Designing a minibinder against a MarR family regulator

The target is a DNA-binding transcriptional regulator of the MarR family, from Pseudonocardiaceae.

Target sequence: MTLIEQHEDDYSDRSLIRQLRRLTVETDRFSDVLRETLGMHRTDFSALAVIMDSAGAGKPLSPGELSELLHLSPSATTALLDRLEAGGYVRRDRSPTDRRRVELHLRAQVQRSGRDFFAPLGEQYAAAWAHFDDAERAVIARFLYASIEATVRGRKALPTASDDLPGAET

Starting 76-residue binder: SKKAEKAIADLDKMIKDLNEKKLSIVIFKLANLKAAFLDNKEIRDLGQEIIDVLEEEGDKEKGLKILNEIRKIVES

A model of the two together, with the target as the first chain:
């Protein structure tokens, strides 16, 4: 971190967007180091990450949704899921609310190991956040929630691969 | 083979990690090993046996013995 950098507009939209981008870059770097430490293929690690994220949001993924998120063919998705199931990472179950839907879940032993891997990061966050009081935390929580929703809306407004994107280069 | 060479390197790292009591890392790497050996039930079963031994009994010595057994299978 450089001491010559700036704080004249620390709360401007531009500054806030920049800090969110920096955080994304650093969390991606953390994930890359973890993946390398665990010796996992990128695709398998990415699949576990998105399955975990969707479960945390209360919306377990189907194999078809996983295929779409990872940009995999149906056959590549099946092969990946066969590996992850054989490894004991995931299980496939019928949805309790829609028996035609298959849902992907992390197995408990992998979830326990995963919590241990992220515990040191959680400790760093806890130390960094220790000085925020309840009122400040409430504002931060609202900021993060609004930012997540805006990002999702922005992504959904983007054209798909088959749409014309004005001014886009390929 | 390249798969066997990678597996041996991974197993040697797991042995080191287990001696350093990094149990969660070893358990996760064993799941990765099982995923890599989809068509070898013997290796997958031995890998799961280590996971069970480490989680249920905490028996590092038995875990190391089974890790070396897997290593011999991969070398053969």
């Amino acid at each position: 971190m450089t001491l010559i950098e700036q704080h004249e507009d620390d709360y401007s939209d531009r500054s806030l967007i920049r800090q969110l981008r920096r955080l994304t870059v650093e969390t991606d770097r953390f994930s890359d180091v973890l993946r390398e430490t665990l010796g996992m293929h990128r695709t398998d690690f990415s699949a576990l990450a998105v399955i975990m994220d969707s479960a945390g949001a209360g919306k377990p993924l189907s194999p078809g949704e996983l295929s779409e998120l990872l940009h995999l063919s149906p056959s590549a998705t099946t092969a990946l899921l066969d590996r992850l199931e054989a490894g004991g990472y995931v299980r496939r179950d019928r949805s309790p609310t829609d028996r035609r839907r298959v849902e992907l879940h992390l197995r408990a032993q992998v979830q326990r190991s995963g919590r241990d891997f992220f515990a040191p990061l959680g400790e760093q966050y806890a130390a960094a956040w220790a000085h925020f009081d309840d009122a400040e935390r409430a504002v931060i929580a609202r900021f993060l929630y609004a930012s997540i929703e805006a990002t999702v809306r922005g992504r959904k407004a983007l054209p798909t691969a088959s749409d014309d994107l004005p001014g886009a280069e390929t | 083979s390249k798969k066997a060479e990678k597996a041996i390197a991974d197993l040697d790292k797991m042995i080191k990690d287990l001696n350093e009591k990094k149990l969660s890392i070893v358990i996760f790497k064993l799941a990765n090993l099982k995923a890599a050996f989809l068509d070898n039930k013997e290796i997958r079963d031995l890998g799961q046996e280590i996971i069970d031994v480490l989680e249920e009994e905490g028996d590092k010595e038995k875990g190391l013995k089974i890790l070396n057994e897997i290593r011999k299978i991969v070398e053969s």

The site is largely helical. It includes the target's nonpolar L38, M40, Y89, V110 and F117, along with charged D82, R83, R112 and D116. The binder meets it mainly through helix 2, with help from the following loop and helix 3. All structures and outcomes here come from computer prediction, and none was measured. Each step makes substitutions in the binder and is compared with the current lead, initially the starting design.

1. What do K29F and A31T, both in helix 2, do? Prediction: affinity falls steeply. In the starting design, K29 hydrogen-bonds to the target's T37 backbone and rests on its L38, while A31 lies against its Y89. The variant has no reliable binding position, so neither substitution can be singled out.

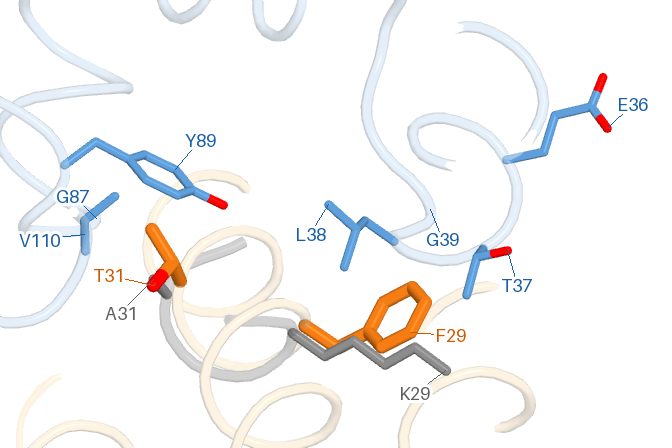
K29F and A31T overlaid on the earlier pose near target T37, L38 and Y89, with old side chains gray, new ones orange and target residues blue. The close-ups each come from a single predicted structure, whose polar contacts are dashed; the text goes by what most predictions agree on, which may be fewer bonds.

2. How does L38M, in the loop after helix 2, fare? Prediction: affinity rises, making this the current lead. Leucine touches the target's D82, whereas methionine also reaches R83. Its longer, flexible chain may lie better along that arginine's nonpolar stem.

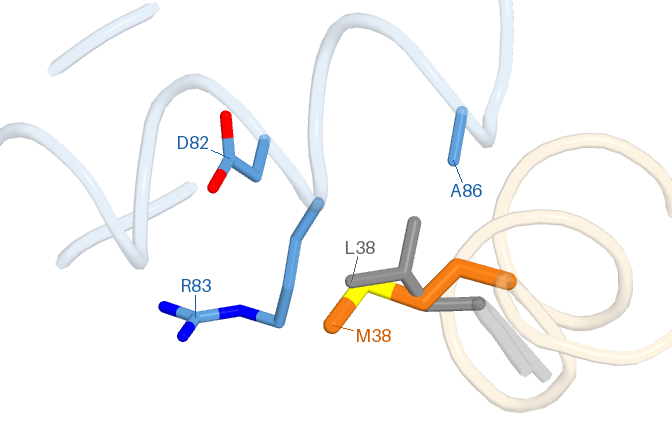
L38M with target D82, R83 and A86.

3. What follows from I25M and F28M in helix 2? Prediction: a rise in affinity, and both are kept. I25 only grazes the target's T37 and F117, but M25 settles against them and L38. M28 loses phenylalanine's contacts with target M40 and L48 while retaining L38, Y89, V110, S113 and F117. The pair may share this nonpolar surface better.

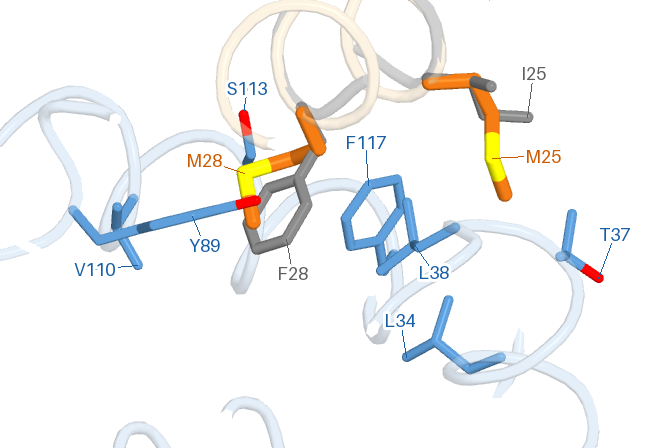
I25M and F28M with target T37, L38, Y89 and F117.

4. What about S24N and K29Y in helix 2, with R44M and E55S in helix 3? Prediction: affinity drops sharply. The current lead has hydrogen bonds from S24 to target D116 and from K29 to the target's T37 backbone, plus a salt bridge from E55 to target R112. R44 merely brushes target A86. Disturbing these together may be too much, but the variant's placement is too uncertain to tell.

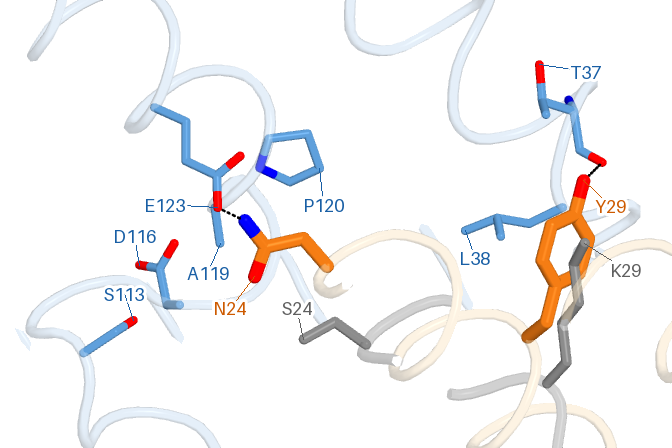
S24N and K29Y with target T37, L38, S113 and D116.

5. How do M25F, K34M and A35S in helix 2 fare with I50V? Prediction: affinity rises, and all are carried forward. F25 covers the same target T37, L38 and F117 with a broader nonpolar face. M34, like lysine, lies on target G87. S35 adds a hydrogen bond to the target's R83 backbone, and binder I27 now meets target Q109. Position 50 makes no lasting contact. The credit cannot be divided.

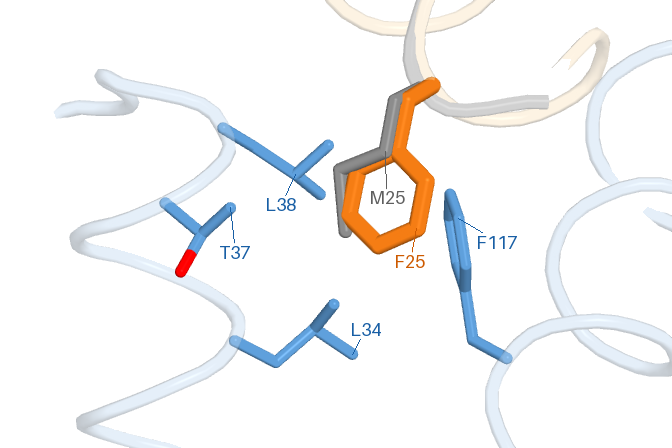
M25F with target L34, T37, L38 and F117.

6. What does S35H do alone? Prediction: a large fall in affinity. Serine sits against target R83 and bonds to its backbone, while the histidine variant cannot be placed with confidence. The ring is probably too bulky for a spot that accepts alanine and serine.

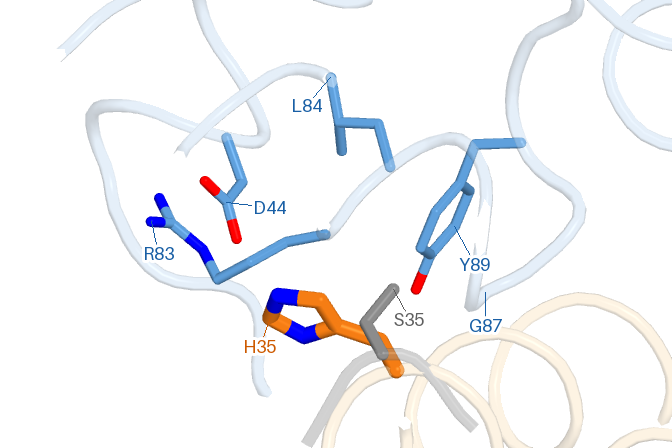
S35H with target R83, L84, G87 and Y89.

7. What comes of A36N in helix 2 and G63A in helix 4? Prediction: affinity rises, giving a new current lead. Neither position steadily touches the target before or after, though binder K29 gains contact with target T37. Alanine may stabilize helix 4 better than glycine, but the contacts do little to explain the result.

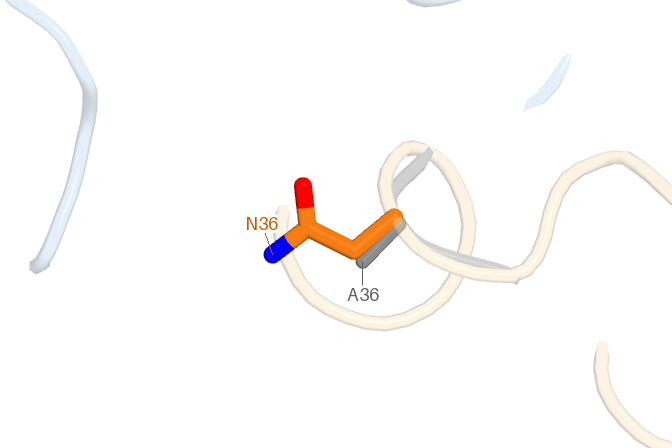
A36N, with no target residue close enough to draw.

8. What happens on reverting with M28F and M34K? Prediction: affinity falls. F28 regains target M40 and L48, and K34 hydrogen-bonds to the target's G87 backbone. However, the binder's I27, K29 and R44 lose touch with target Q109, T37 and A86 respectively. The rigid ring may shift the binder, although the lysine could also be responsible.

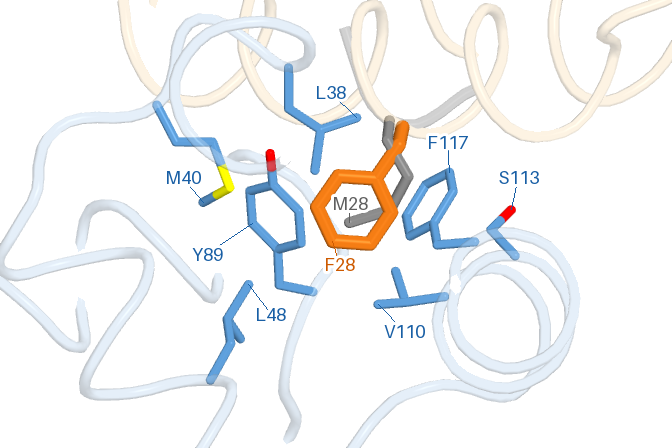
M28F with target L38, M40, L48, Y89 and F117.

9. How does helix 2 take N32I and S35N? Prediction: affinity falls a long way. In the current lead, N32 hydrogen-bonds to the target's G39 backbone, and S35 to its R83 and G87 backbone. Isoleucine's side chain cannot make such bonds, and asparagine may crowd position 35. With no dependable model of the complex, these remain inferences.

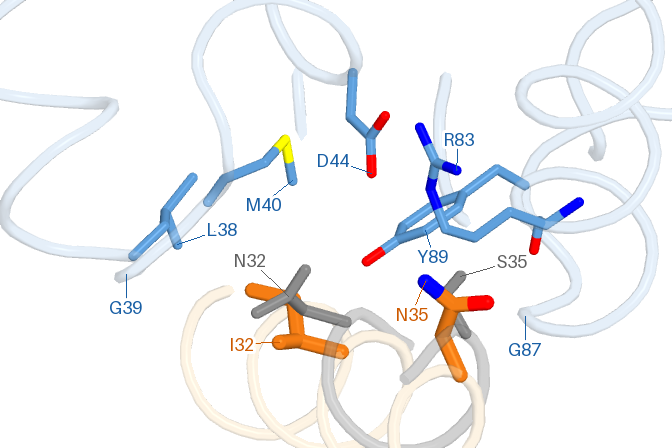
N32I and S35N with target G39, M40, R83 and G87.

10. What is the effect of K6T in helix 1 with K29Y? Prediction: much lower affinity. T6 loses lysine's hydrogen bond to the target's G39 backbone, and binder N32 leaves target M40. Y29 still touches target L38 and bonds to the T37 backbone. Steps 1, 4 and 10 all fare badly with an aromatic residue at 29, but none tests it alone.

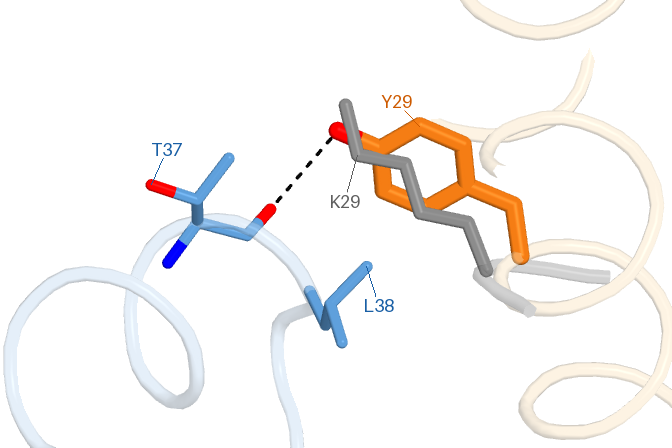
K29Y with target T37 and L38.

11. What do S24A and E55L do together? Prediction: affinity falls. A24 keeps serine's neighbors but cannot hydrogen-bond to target D116. L55 rests on target Q109 and R112, without the salt bridge. A new bond from binder Q48 to target Q109 apparently does not compensate, suggesting that these charged target residues prefer polar partners.

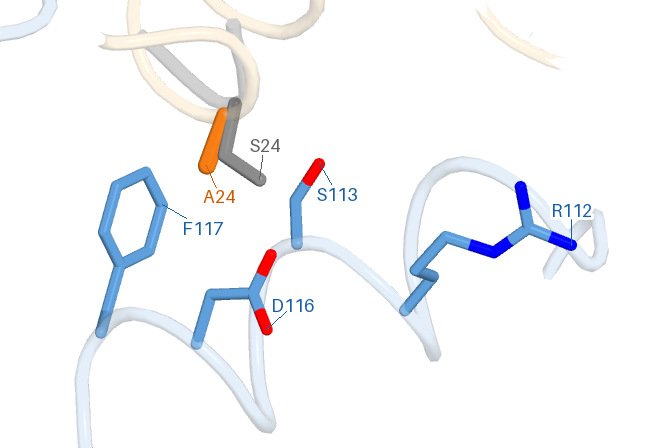
S24A with target S113, D116 and F117.

12. How do M28Q and A31Q fare? Prediction: a fall in affinity. Q28 hydrogen-bonds to target Y89 but gives up V110 and S113, putting an amide in largely nonpolar surroundings. Q31 adds bonds to target Q109 and the G87 and G88 backbone, while binder K29 loses target T37 and L38. The new bonds seem not to repay the lost packing.

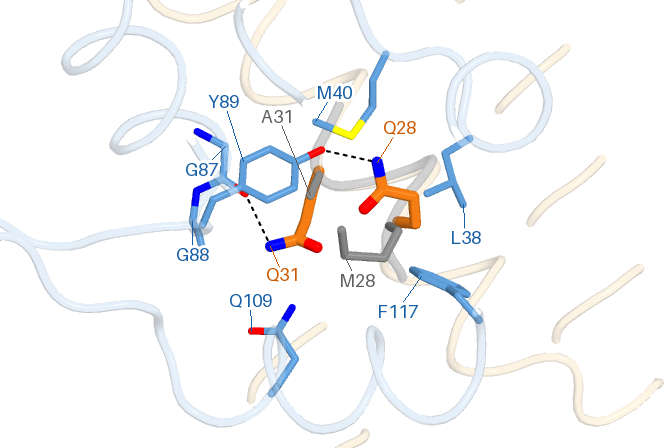
M28Q and A31Q with target L38, G87, G88, Y89 and Q109.

13. What does A31G do alone? Prediction: affinity rises, and this becomes the current lead. Alanine presses on target Y89, whereas glycine only skims G87 and Y89. Binder K29 also loses target T37, so added contact does not explain the gain. Removing the methyl group may let helix 2 seat more comfortably.

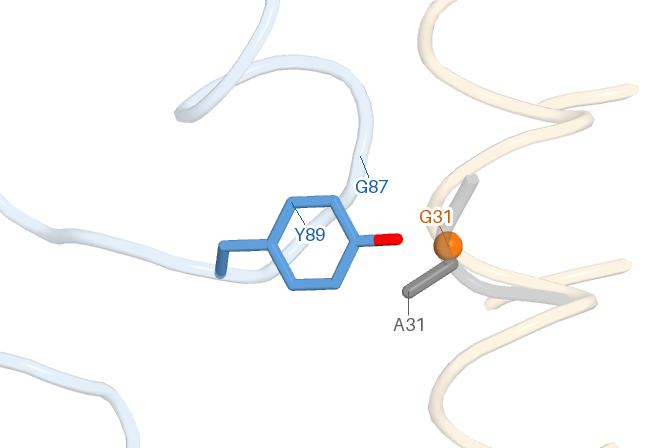
A31G with target G87 and Y89.

14. What about G31Q? Prediction: affinity falls. Where glycine hardly touches, glutamine lies against target G87 and Y89 and makes the bonds it forms in step 12. Binder S24 loses its hydrogen bond to target S113. Accommodating the side chain may cost more than its bonds return.

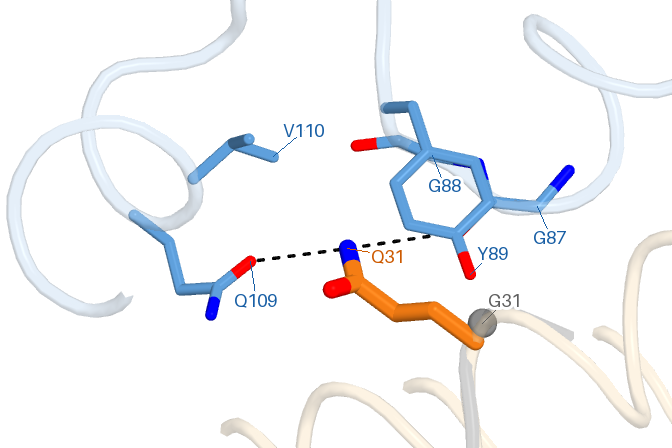
G31Q with target G87, G88, Y89 and Q109.

15. And G31V? Prediction: affinity falls heavily. Valine adds contact with target G87, G88 and Y89, but the binder loses the bonds from S24 to target S113 and from M28's backbone to target Y89. Valine branches next to the backbone, so it probably cannot bend away as the longer glutamine can.

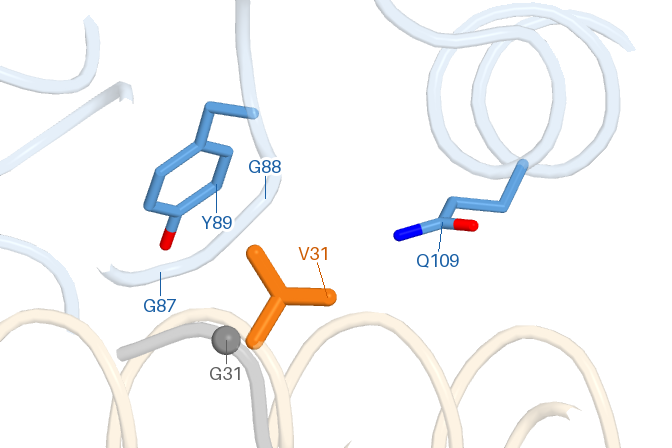
G31V with target G87, G88, Y89 and Q109.

The best design comes from step 13, combining the substitutions kept in steps 2, 3, 5, 7 and 13. Its predicted affinity is far above that of the start, and its interface is modelled with confidence.

Final sequence: SKKAEKAIADLDKMIKDLNEKKLSFVIMKLGNLMSNFMDNKEIRDLGQEVIDVLEEEGDKEKALKILNEIRKIVES

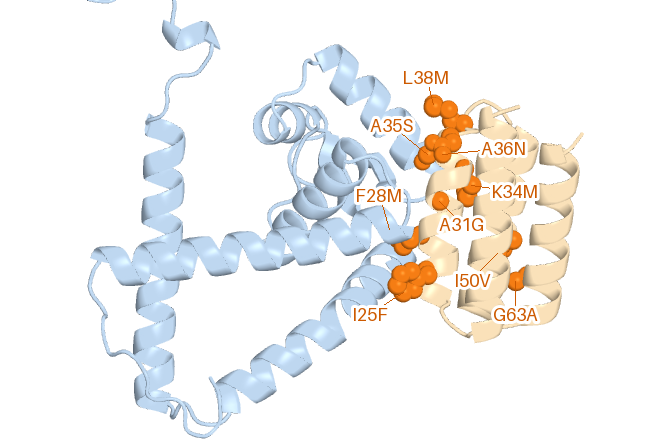
The final complex, with the target pale blue, the binder pale orange and side chains that differ from the start as orange spheres.

What does this target want from a binder? The predictions favor nonpolar side chains on helix 2, with F25 and flexible M28 covering the target's L38 and F117, and M34 over its G87. In the loop, they favor methionine at 38 along target D82 and R83. Position 31, facing target Y89, does best as glycine, and position 35 with something small, such as serine bonding to the target's R83 backbone.

They also favor keeping the binder's polar partners: S24 for target S113 and D116, N32 for the target's G39 backbone, and E55 for target R112, though none is tested alone. The clearest things to avoid are valine or glutamine at 31 and histidine at 35. Aromatic residues at 29 and glutamine at 28 are suspect, but appear only alongside other substitutions.